Engineer: The target is a bacterial SnoaL-like domain-containing protein, and the site lies mostly along its beta strands. The binder is a nanobody, numbered sequentially along its chain.

Target: MSGKVPAARQELITGFYAAFNRRDLDALLGALTADVVWPDGSKGGSLSGTDEVRDHWTRQWAQSNPSFVPTGFRPEKDGRVAVLVRQVVKDKAGATLSEGQVIHVYRFAEDLVSEMEIREI

Starting nanobody: EVQLLESGGGEVQPGGSLRLSCAASGFTISNQAISWYRQAPGKQREWVSTITRDDETFYAESVKGRFTISRDNAKNTLYLQMSSLRAEDTAVYYCATFMSVRRGRSRNSLRYWGQGTLVTVKP

A model of the two together, with the target as the first chain:
Amino acid sequence: MSGKVPAARQELITGFYAAFNRRDLDALLGALTADVVWPDGSKGGSLSGTDEVRDHWTRQWAQSNPSFVPTGFRPEKDGRVAVLVRQVVKDKAGATLSEGQVIHVYRFAEDLVSEMEIREI
Amino acid sequence: EVQLLESGGGEVQPGGSLRLSCAASGFTISNQAISWYRQAPGKQREWVSTITRDDETFYAESVKGRFTISRDNAKNTLYLQMSSLRAEDTAVYYCATFMSVRRGRSRNSLRYWGQGTLVTVKP
Repeated sequence: MSGKVPAARQELITGFYAAFNRRDLDALLGALTADVVWPDGSKGGSLSGTDEVRDHWTRQWAQSNPSFVPTGFRPEKDGRVAVLVRQVVKDKAGATLSEGQVIHVYRFAEDLVSEMEIREI
Repeated sequence: EVQLLESGGGEVQPGGSLRLSCAASGFTISNQAISWYRQAPGKQREWVSTITRDDETFYAESVKGRFTISRDNAKNTLYLQMSSLRAEDTAVYYCATFMSVRRGRSRNSLRYWGQGTLVTVKP
């Protein structure tokens, strides 16, 4: 149904962010296809496959404490799901470095994420 | 100076409609994502809806299909058209925007709020 994101899909995405916020690598990687394409925000371009994504998140979490809360879902015309996300980034001492909103756009293969894109709000 | 001023609140019966307005000054409304929030008595402020710079719209599940966010760039004004109102929609409604600010090597976001407009849906 092109007008709504199904509730089951919203629950999958919400659970993905919950796993990210608790640093649950096994749950996160288990939600991705083996050939997932994920953005490399620090260098531009993209990461390919779960090993590169694992390394990326591990380095990211060594530098800061990002967290994400999904607030809204919107279907894209091409079958992707756009998620409005509140992002809070803290340093390792707990001080807030930044806070804002961002759009994450997910492509699925079955119930697994095959691609994610970060879009400015 | 960034300012946001909400208006259009009032009392309505269940099933009724209202249109809220948020007049913006100190920035161009089409250059920023801008949102509606609400706060019911005794509860935390909650997100309701956002319109992005590219006119993409997002809604909380509790209001999807009943509320429509829009803006009029010529009037620099954000709107929230509310229909099929329910008692649980009773709240003070606020518009808000984030403005990015650089401080040294870090970028911070400052959120600007209006003063709010009260919507009361009778039991």

Analyst: Every structure and outcome here is computed, with effects on binding inferred from modelled complexes rather than measured.

Engineer: What does R107S do in the binder's CDR3?

Analyst: R107 only grazes target L97 and S98. Predicted affinity is about the same, so the baseline stays. Serine is similarly peripheral, brushing target S98 and E99.

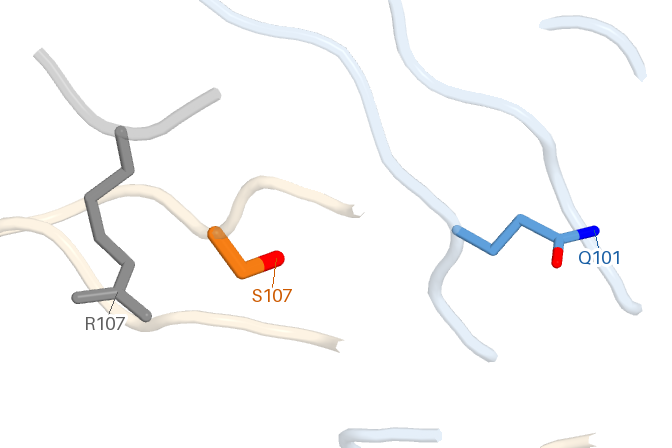
R107S near target Q101, with the old binder laid onto the new pose (old side chain gray, new orange, target blue). In every panel, a dashed line is a polar contact in that particular model; the description keeps to bonds found in a majority of the models.

Engineer: And S109R, in the same loop?

Analyst: S109 hydrogen-bonds to the backbone of target E99. The edit is predicted to destabilize the complex severely and is dropped. No reliable pose emerges, so a poor fit for the long, charged side chain is only a guess.

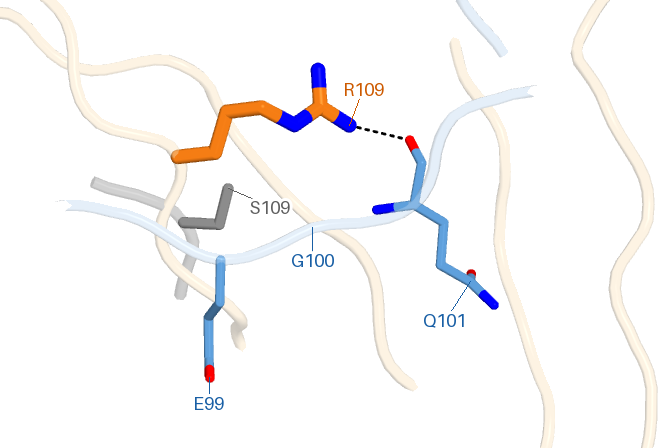
S109R with target E99, G100 and Q101.

Engineer: What about F98N?

Analyst: F98, also in CDR3, rests against target Q101. The modelled interaction gets weaker, so phenylalanine stays. Asparagine finds no lasting contact, and binder S109 loses its hydrogen bond, suggesting that the ring helps position the loop.

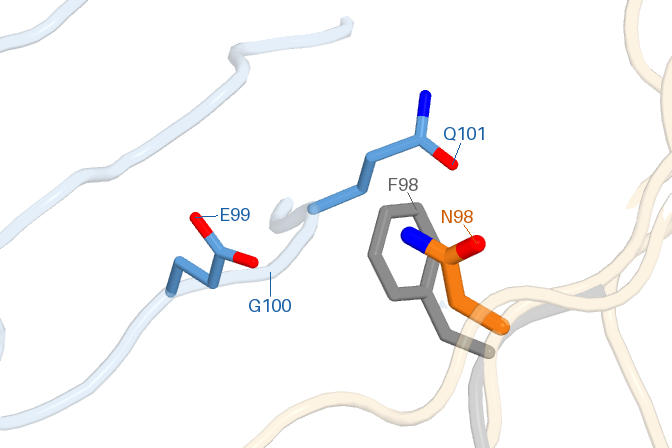
F98N with target E99, G100 and Q101.

Engineer: How does S109G fare?

Analyst: It removes the hydroxyl that bonds to target E99. Predicted binding hardly moves, and the baseline stands. Glycine makes no stable contact, so that bond probably contributes little.

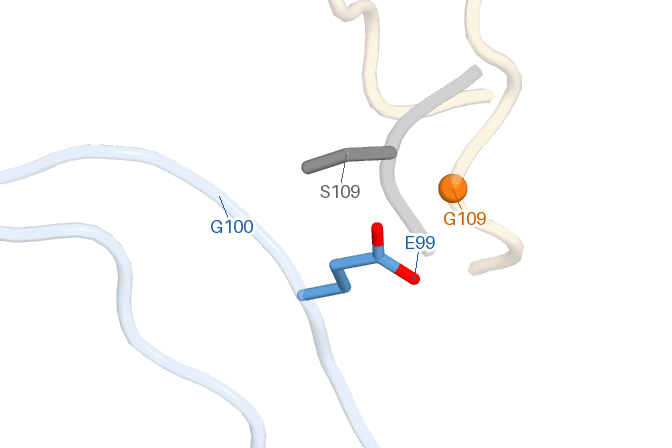
S109G beside target E99 and G100.

Engineer: And F58Q, in CDR2?

Analyst: F58 lies against target G72, R74, A82, L84 and I103. Predicted affinity is far lower, and the mutant is set aside. It cannot be placed reliably, but polar glutamine is presumably a poor substitute on this largely hydrophobic patch.

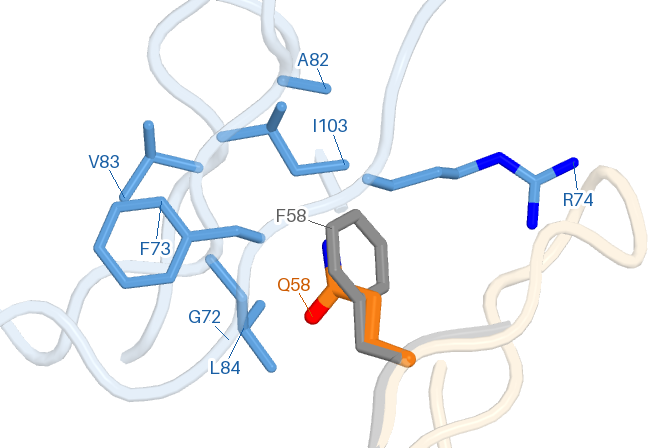
F58Q laid onto the earlier pose, with target G72, R74, A82, L84 and I103.

Engineer: What happens with D54R?

Analyst: D54, in CDR2, has no consistent target partner. The edit is predicted to boost binding and joins the baseline. Arginine lies against target R119 and hydrogen-bonds to the backbone of target E120. Its reach apparently gains enough to outweigh having two positive charges close together.

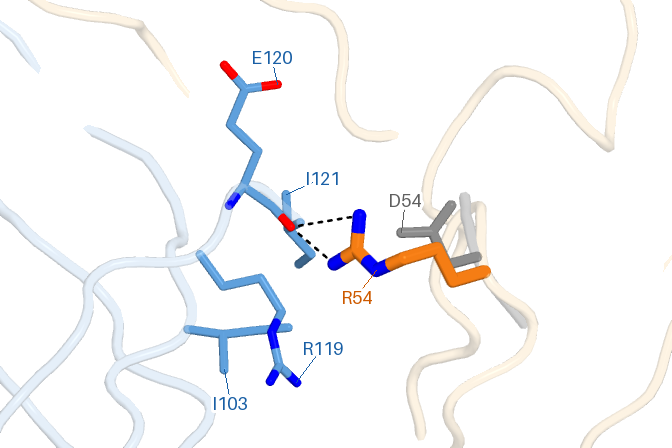
D54R among target I103, R119, E120 and I121.

Engineer: What does R107S do on this baseline?

Analyst: Here R107 skims target S98, E99 and E120. The modelled interaction is essentially unchanged, so arginine remains. Serine just brushes target L97 and S98, and neither residue seems engaged enough to matter.

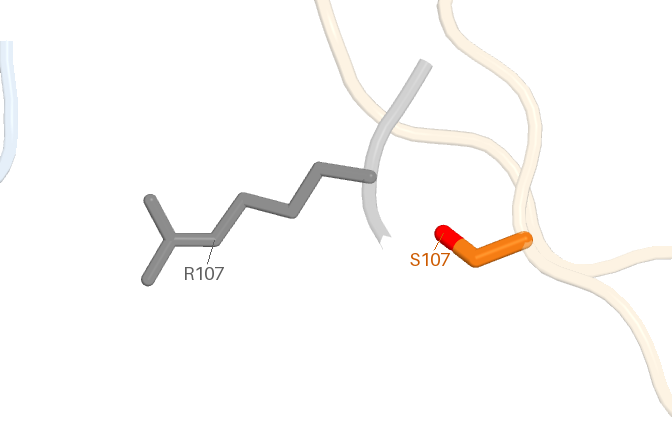
R107S with the old binder laid onto the new pose and no target residue close enough to draw.

Engineer: And F58E?

Analyst: The ring now covers target F73 along with its earlier partners. The edit is predicted to diminish binding sharply and is discarded. There is no trustworthy pose, but both glutamate and glutamine point to a need for a large nonpolar group here.

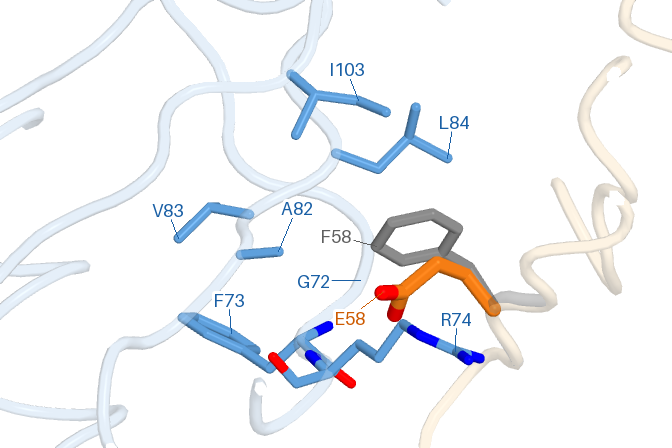
F58E laid onto the earlier pose, with target G72, F73, R74, A82, L84 and I103.

Engineer: What about L110V, in CDR3?

Analyst: L110 holds no lasting contact with the target. Predicted affinity stays level, and leucine is retained. Valine makes none either, which probably explains the indifference.

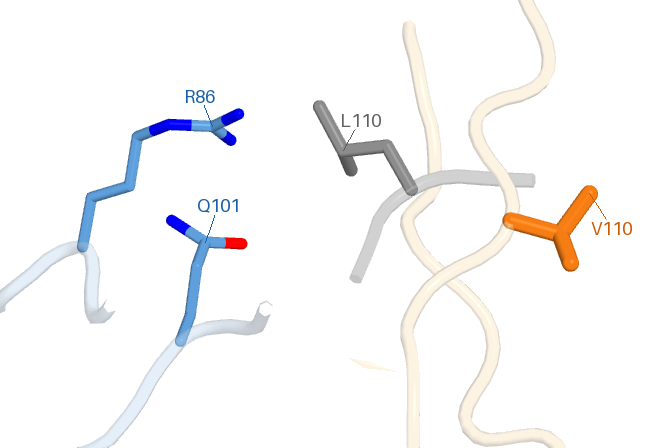
L110V near target R86 and Q101.

Engineer: How about T52M, in CDR2?

Analyst: T52 sits against target I121. The modelled interaction gets much weaker, so threonine stays. Methionine may be too long for the space, though no dependable pose is available to show it.

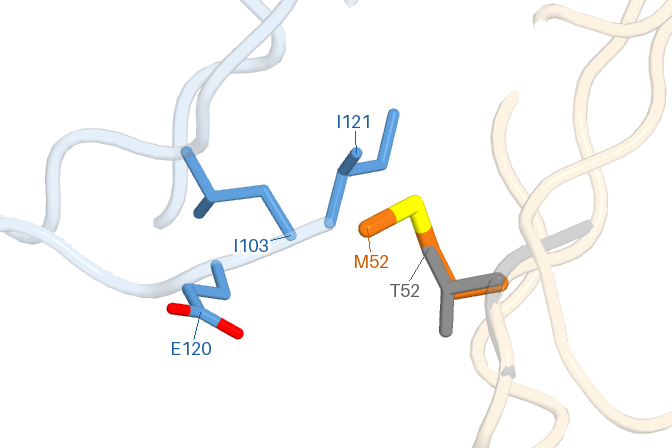
T52M laid onto the earlier pose, with target I103, E120 and I121.

Engineer: And S109L?

Analyst: In this baseline, S109 shares a backbone-to-backbone hydrogen bond with target E99. The edit is predicted to stabilize the complex greatly and is carried forward. Leucine nestles against target E99 and G100. Binder R107 gains a backbone hydrogen bond with target L97 and contact with S98, while binder R111 forms a salt bridge with target E99. A sizeable uncharged side chain may cover the surface that glycine leaves exposed, settling CDR3 along the strand.

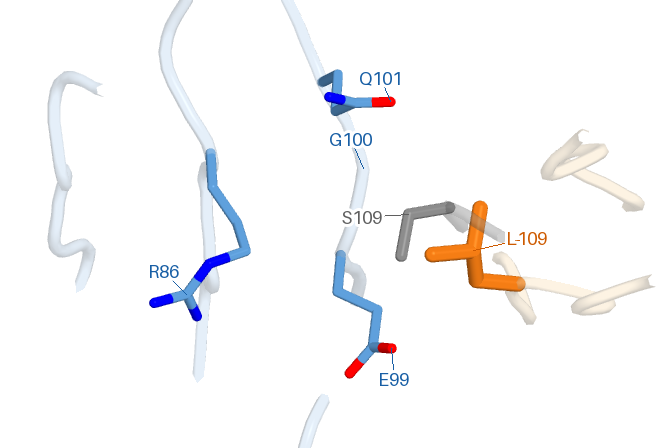
S109L with target R86, E99, G100 and Q101.

Engineer: With leucine there, what does R107S do?

Analyst: R107 starts with that bond to target L97 and contact with S98. Predicted affinity is higher, and this mutant becomes the baseline. Serine keeps the backbone bond, and binder E61 gains a salt bridge with target K4, a distant change the local contacts don't explain. The same edit is neutral on the earlier baselines, so a small side chain may help only once the loop lies against the target.

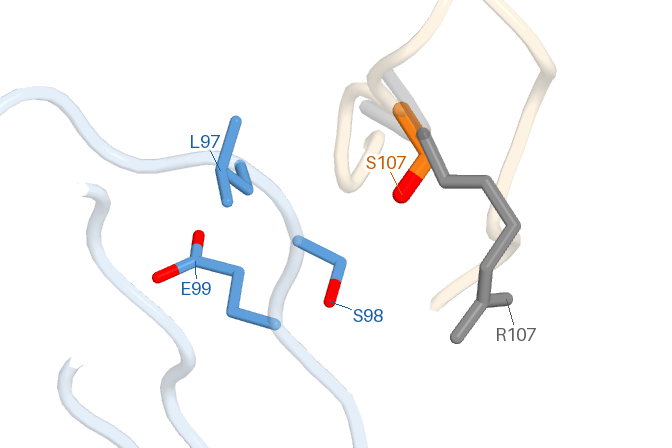
R107S beside target L97, S98 and E99.

Engineer: What about L109Y?

Analyst: L109 covers target E99 and G100. The complex is predicted to be about as stable, so leucine stays. Tyrosine covers the same pair, and binder S100 adds a hydrogen bond to the backbone of target E99 without evident benefit. Either side chain seems to provide enough packing.

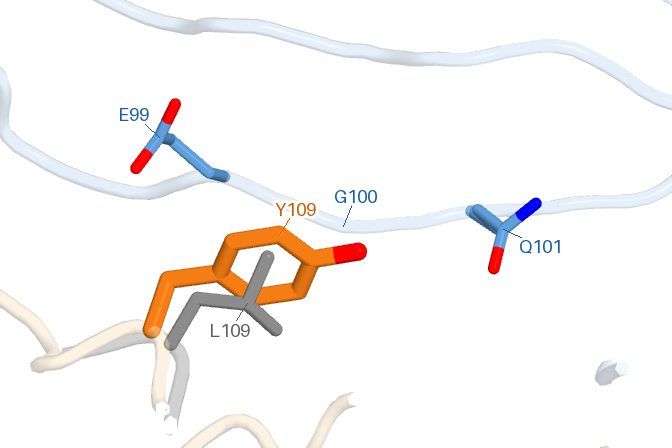
L109Y with target E99, G100 and Q101.

Engineer: And R53K, in CDR2?

Analyst: R53 makes a salt bridge with target E120 and a backbone hydrogen bond with target I121. Modelled binding holds steady, and the edit is not adopted. Lysine preserves both contacts, suggesting that either positive residue serves.

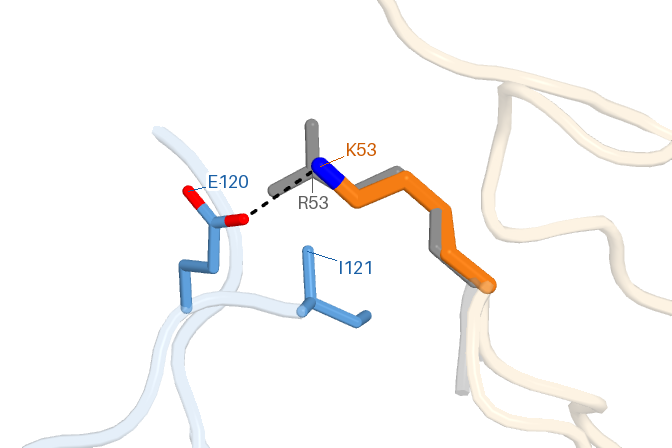
R53K beside target E120 and I121.

Engineer: How does T57A fare?

Analyst: T57, in CDR2, hydrogen-bonds to target R74 through both backbone and side chain. There is little change in predicted affinity, and the baseline stands. Alanine keeps only the backbone bond, so the hydroxyl looks dispensable.

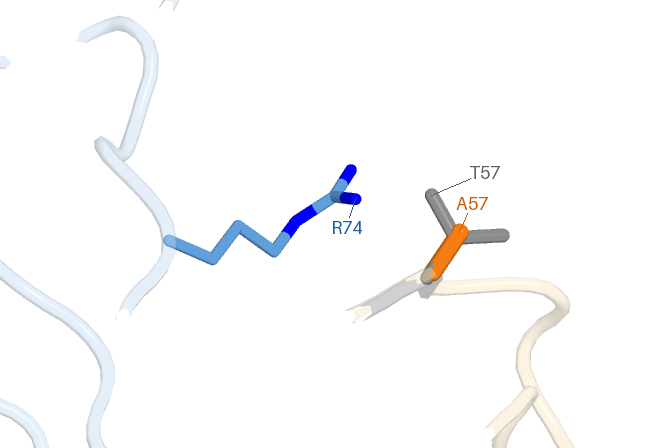
T57A beside target R74.

Engineer: Which design is best overall?

Analyst: The D54R/R107S/S109L mutant, whose predicted binding is far stronger than the starting nanobody's and whose interface is modelled with confidence.

Its sequence: EVQLLESGGGEVQPGGSLRLSCAASGFTISNQAISWYRQAPGKQREWVSTITRRDETFYAESVKGRFTISRDNAKNTLYLQMSSLRAEDTAVYYCATFMSVRRGRSSNLLRYWGQGTLVTVKP

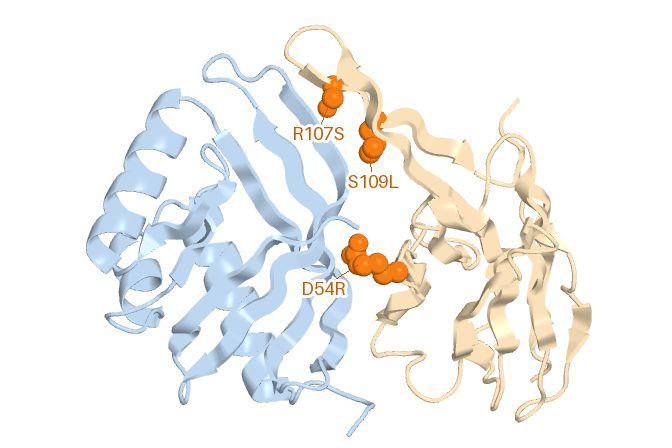
The whole final complex, with the target pale blue, the binder pale orange and the D54R/R107S/S109L side chains as orange spheres.

Engineer: So what does this target want from a binder?

Analyst: In CDR2, the predictions favor phenylalanine at 58 on the hydrophobic patch around target A82, L84 and I103, and compact threonine at 52 against target I121. They also favor arginine at 54, reaching the backbone of target E120, and accept arginine or lysine at 53 opposite its charge. Binder W47, T50, E56, E61 and K64 make contacts too, but no mutant tests them.

In CDR3, they favor leucine or tyrosine at 109 over target E99 and G100 and, with leucine in place, serine at 107. Phenylalanine is preferred to asparagine at 98, at least in the starting design, while alanine at 57 and valine at 110 are tolerated. The binder changes they argue against most are polar or acidic residues at 58, a long side chain such as methionine at 52, and arginine at 109.